User: What surface of the TrkA domain protein is this nanobody to cover?

Target: MSWPDTPEGASPEGRTGVLLVGTRGGDGPGEVLLRIRGGTETYRAYSEVPLPKGATVLVVEERPHRAVDVVAWTDPFPHS

Starting nanobody: EVQLLESGGGEVQPGGSLRLSCAASGFIAGHPHMSWYRQAPGKQREWVSVINILDYTSYAESVKGRFTISRDNAKNTLYLQMSSLRAEDTAVYYCVRSDYVLIDGRVRKYIYWGQGTLVTVKP

Predicted starting complex, target first:
Amino acid sequence: MSWPDTPEGASPEGRTGVLLVGTRGGDGPGEVLLRIRGGTETYRAYSEVPLPKGATVLVVEERPHRAVDVVAWTDPFPHS
Amino acid sequence: EVQLLESGGGEVQPGGSLRLSCAASGFIAGHPHMSWYRQAPGKQREWVSVINILDYTSYAESVKGRFTISRDNAKNTLYLQMSSLRAEDTAVYYCVRSDYVLIDGRVRKYIYWGQGTLVTVKP
């Protein structure tokens, strides 16, 4: 029996994802769903401004304990 | 290169209002966050407010309900509407832009500061 791939070596920095739980800015984290290593993983997400559930975000830095800093993100090249 | 120029500072009575503007020039790839910081004489610089590209905002507790950050993207201008001003709001106010750019799979942050505009709330 094999388990789903465990993400190893891959950094969440530079990846985009969708917030499953909105962030509260300086008042606390939300949760972001990232596509990483062929699967999906949930990270705690911190941001400077509150961002709502469903927002697309860019991971700008990884924190310990499966947490990341994120910023709001839009695809600069929506076609291609 | 990015240049940020603040204006709208001046002298005002307690309880008064001012609107600060920050004109941005130059173009940078990325998704900017625009912020206001302030520094009172002899104090450390402190964050005041931030607005992101989607117009979500956050405020320092000391200014909530009195200050409003906004932007006009057509004019590349950031604003800070200040109301109910108090003596402790006296400071040089700085416009700040933070850009996040992907280069070679890494995220780089570029921070640009304006020269500041003085706000004085007199007794």

Model: It is a largely nonpolar patch, formed by target strands around Val60 and Val71 and loops bearing Glu13, Glu48 to Pro52, and Trp73. All structures and binding verdicts here come from predictions, not measurements. Numbering is sequential along each chain.

User: The first round is Tyr100Gly, in CDR3. How does it fare?

Model: The start, our initial reference, has no reliable pose, so the tyrosine's contacts are unknown. The replacement scores below it. The variant's placement is also uncertain, leaving the loss unexplained.

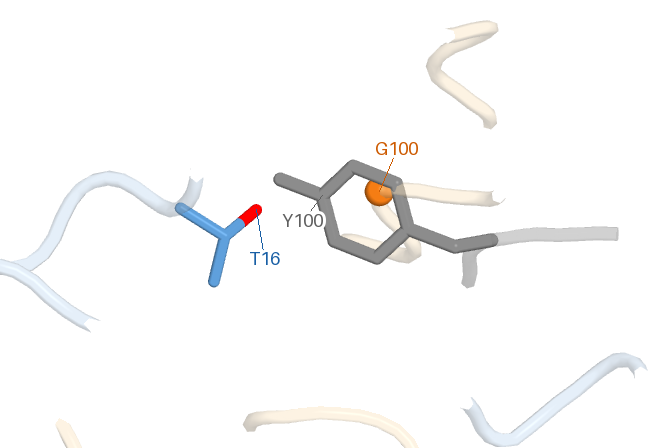
Tyr100Gly near target Thr16, with the old binder laid onto the new pose (old side chain gray, new orange, target residues blue). Only one of the repeated predictions is pictured each time, with dashes for its possible hydrogen bonds; only those that persist from model to model count as bonds in the text.

User: And Tyr100Phe/Arg106Asp, both in CDR3?

Model: Again the original contacts are unknown. The calculation disfavors the pair. No dependable pose emerges, and neither replacement can be blamed separately.

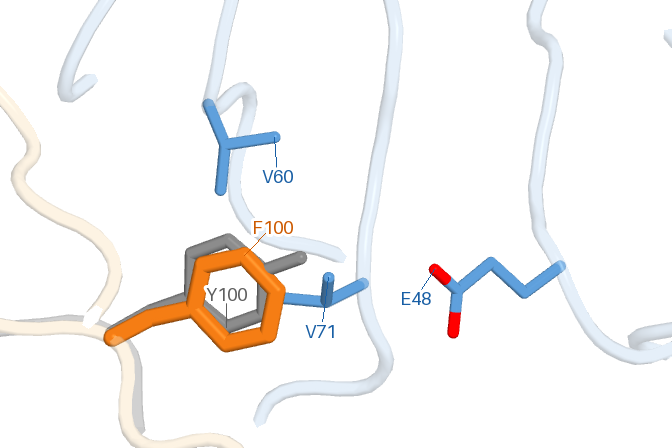
Tyr100Phe with target Glu48, Val60 and Val71.

User: What about Pro32Asn/His33Leu in CDR1?

Model: Neither old residue has an assignable partner. The pair is predicted to improve binding and becomes the reference. The binder can now be placed, yet neither new residue touches the target consistently, so the benefit may be indirect, perhaps through loop shape.

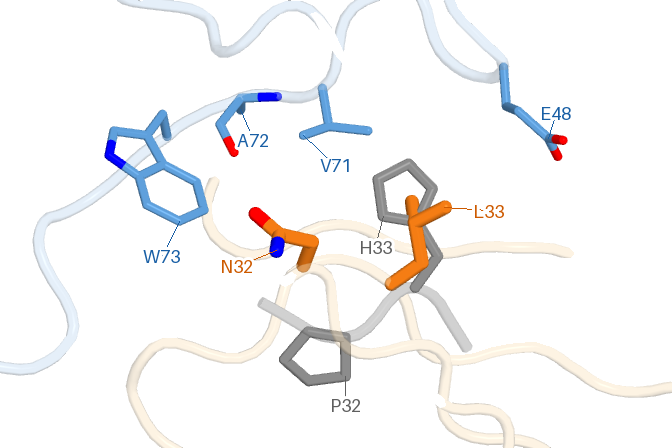
Pro32Asn/His33Leu with target Glu48, Val71 and Trp73.

User: What does Arg106Thr do?

Model: This CDR3 arginine grazes target Glu13. The score is about level, so the reference stays. Threonine grazes the same residue, suggesting that the positive charge adds little.

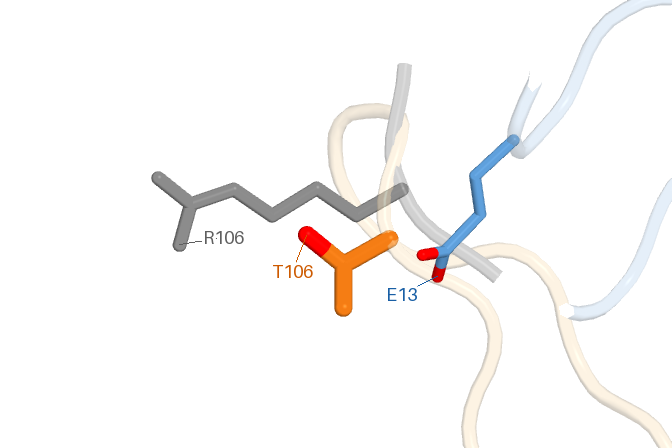
Arg106Thr with target Glu13.

User: How about Asn52Trp/Thr57Met in CDR2?

Model: Asn52 rests against target Val49, while Thr57 brushes target Val49 and Pro50. This variant scores far below the reference. It has no trustworthy pose; the bulkier side chains may crowd that target loop.

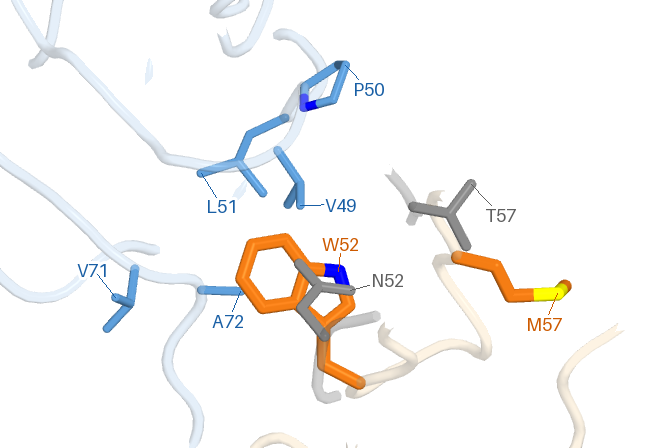
Asn52Trp/Thr57Met with target Val49, Pro50 and Leu51.

User: And Leu102Gly in CDR3?

Model: Leu102 lies against target Gly14. The replacement is predicted to impair binding greatly, and the pose becomes uncertain. A target glycine leaves room for a large nonpolar partner, so removing the leucine probably opens a gap.

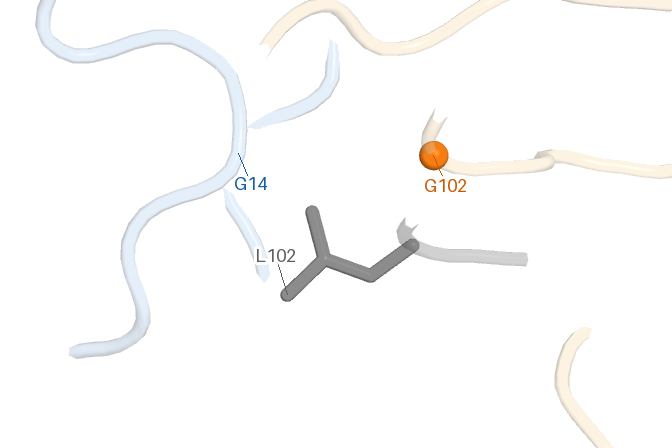
Leu102Gly with target Gly14.

User: What happens with Asn52Phe/Tyr56Val?

Model: Both CDR2 residues contact target Val49, and Tyr56 also meets target Pro52. The pair is far inferior by the score and cannot be placed reliably. Added bulk at 52, loss of an aromatic ring against proline, or both could be responsible.

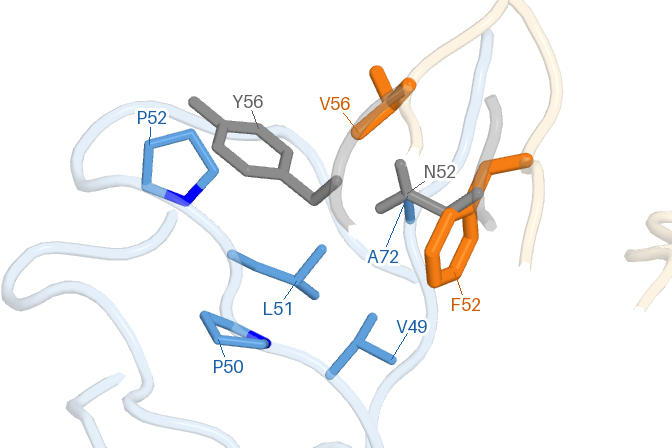
Asn52Phe/Tyr56Val with target Val49 and Pro52.

User: And Ile53Ser, also in CDR2?

Model: Ile53 leans on target Thr74. Predicted binding is essentially unchanged, and the reference keeps isoleucine. Serine makes no lasting contact, but binder Leu54 now meets target Thr74 and binder Tyr56 reaches target Leu51, which may compensate.

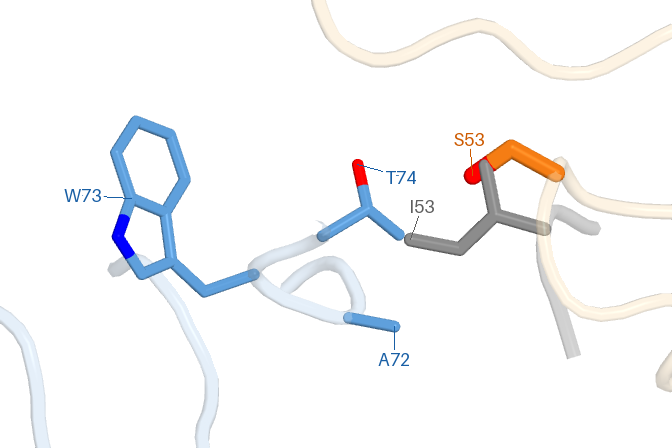
Ile53Ser with target Ala72, Trp73 and Thr74.

User: How does the Val50Ile/Tyr56Gly round go?

Model: In CDR2, Val50 sits against target Val49, and Tyr56 spans target Val49 and Pro52. The calculation disfavors this pair, and its pose is unresolved. Losing the ring's broad surface is a plausible cause, though isoleucine could contribute.

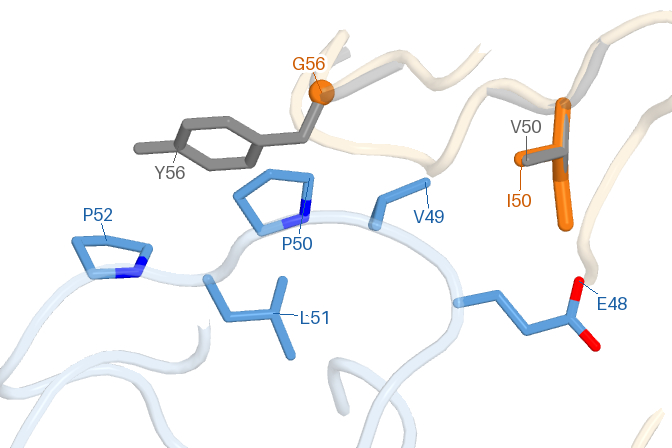
Val50Ile/Tyr56Gly laid onto the earlier design's pose, with target Glu48, Val49 and Pro52.

User: What about Asn52Arg alone?

Model: This replaces the asparagine beside target Val49, and it scores far below the reference. No credible pose remains. The isolated change suggests that a long, charged side chain fits poorly against that valine.

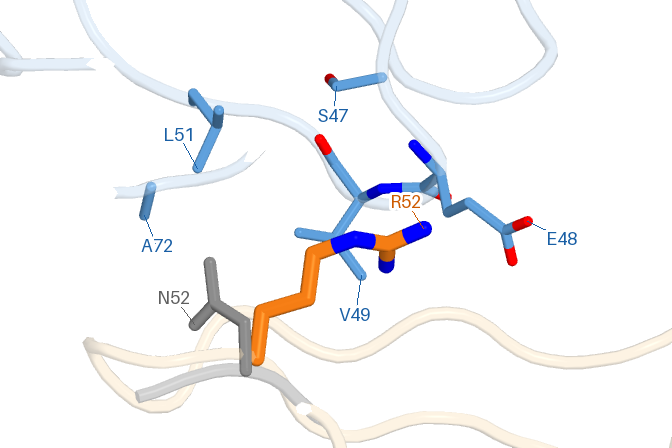
Asn52Arg laid onto the earlier design's pose, with target Glu48, Val49 and Leu51.

User: And Arg106Lys?

Model: The arginine only skims target Glu13. Lysine scores about the same and is not adopted. It keeps the light contact, as threonine does, so this position appears tolerant.

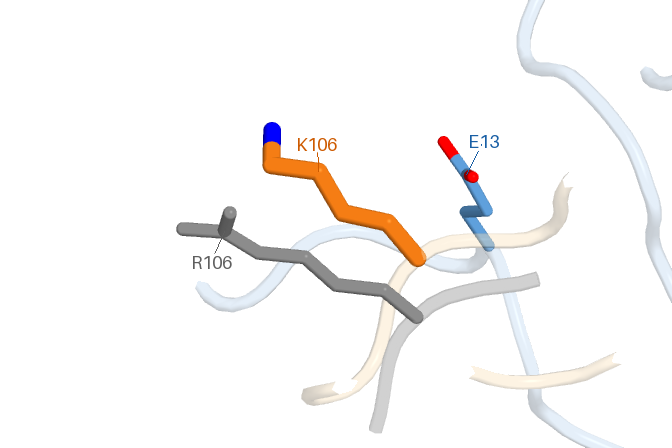
Arg106Lys with target Glu13.

User: What does His31Asn do in CDR1?

Model: His31 has no consistent target partner. The replacement scores above the reference and is carried forward. Asn31 lies against target Trp73 and hydrogen-bonds with target Thr74, including its backbone, while binder Leu102 also reaches that tryptophan. The compact amide probably meets the backbone in a way the histidine ring cannot.

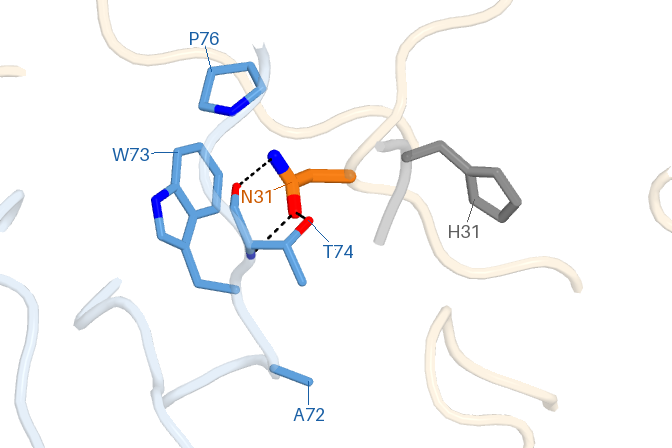
His31Asn with target Trp73, Thr74 and Pro76.

User: How about Ile53Asn?

Model: In the current reference, this CDR2 isoleucine contacts target Ala72 and Trp73. The calculation favors asparagine, making this the new reference. Asn53 merely brushes target Thr74, but binder Val50 gains target Glu48 and binder Tyr56 gains target Leu51. Meanwhile, binder Leu54 leaves target Ala72, and binder Val107 loses a backbone hydrogen bond to target Glu13. The gain may come from CDR2 settling differently.

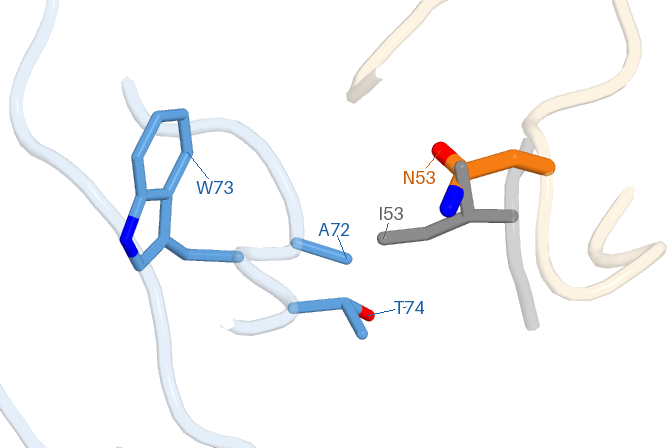
Ile53Asn with target Ala72, Trp73 and Thr74.

User: And Leu33Tyr/Tyr100Ile, across CDR1 and CDR3?

Model: Leu33 lightly touches target Glu48, Val49 and Val71, while Tyr100 covers target Val60 and Val71. The pair is inferior by the score. Tyr33 presses against target Glu48, and Ile100 meets target Trp73 instead of the valines. Uncovering that nonpolar surface may be the cost, though neither replacement is isolated.

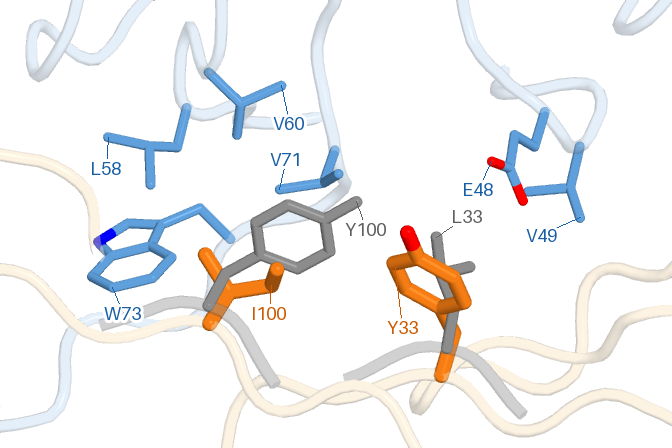
Leu33Tyr/Tyr100Ile with target Glu48, Val60, Val71 and Trp73.

User: What happens with Ser98Lys in CDR3?

Model: Ser98 makes no stable contact with the target. Lysine is predicted to improve binding and joins the reference. It forms a salt bridge with target Glu48, which probably outweighs the lost contact between binder Ser58 and target Val49. Lysine has the reach and charge that serine lacks.

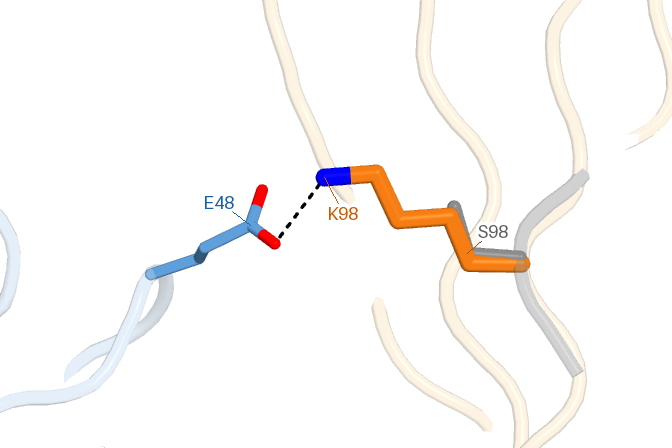
Ser98Lys with target Glu48.

User: And Asn52Asp in CDR2?

Model: Asn52 still rests against target Val49. Aspartate scores below the reference. It preserves that contact, and binder Leu54 regains target Ala72. Since size hardly changes, the likely penalty is a charge beside a nonpolar surface.

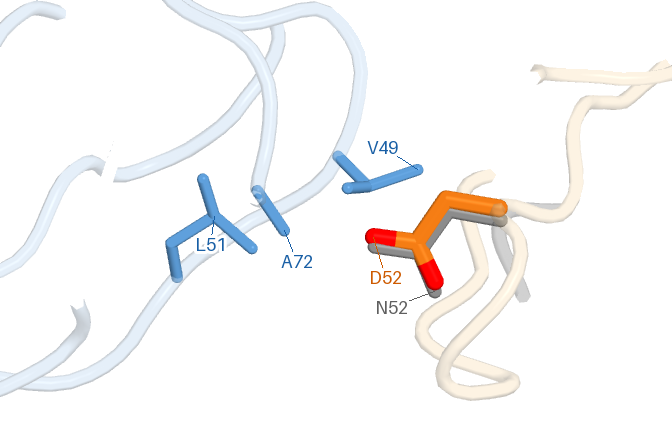
Asn52Asp with target Val49, Leu51 and Ala72.

User: Which design is best overall?

Model: The one carrying His31Asn/Pro32Asn/His33Leu/Ile53Asn/Ser98Lys. It scores far above the start, and its interface is confidently predicted.

Final nanobody: EVQLLESGGGEVQPGGSLRLSCAASGFIAGNNLMSWYRQAPGKQREWVSVINNLDYTSYAESVKGRFTISRDNAKNTLYLQMSSLRAEDTAVYYCVRKDYVLIDGRVRKYIYWGQGTLVTVKP

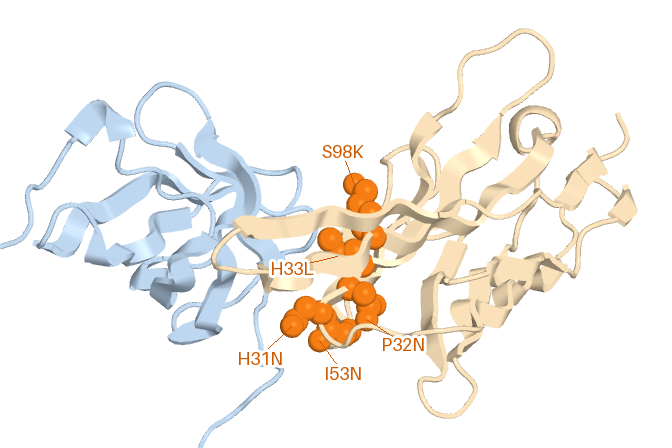
The final complex, with the target pale blue, the binder pale orange and side chains that differ from the start as orange spheres.

User: What does this target want from a binder?

Model: The predictions favor nonpolar coverage supported by well-placed polar partners. In CDR3, aromatic Tyr100 covers target Val60 and Val71, while aliphatic Leu102 meets target Gly14, Leu58 and Trp73. Binder Val107, never varied, lies against target Glu13, Leu58 and Val60. In CDR2, Val50, a small neutral Asn52 and aromatic Tyr56 gather around target Val49.

The favored polar partners are an amide at binder position 31 for the backbone of target Thr74, and a positive side chain at 98 for target Glu48. Asparagine is preferred at binder position 53 despite little direct contact, while 106 tolerates threonine or lysine.

The predictions argue against bulk or charge at binder position 52 and against stripping away Leu102. They also discourage removing the rings of Tyr56 and Tyr100, though that evidence comes mostly from paired replacements.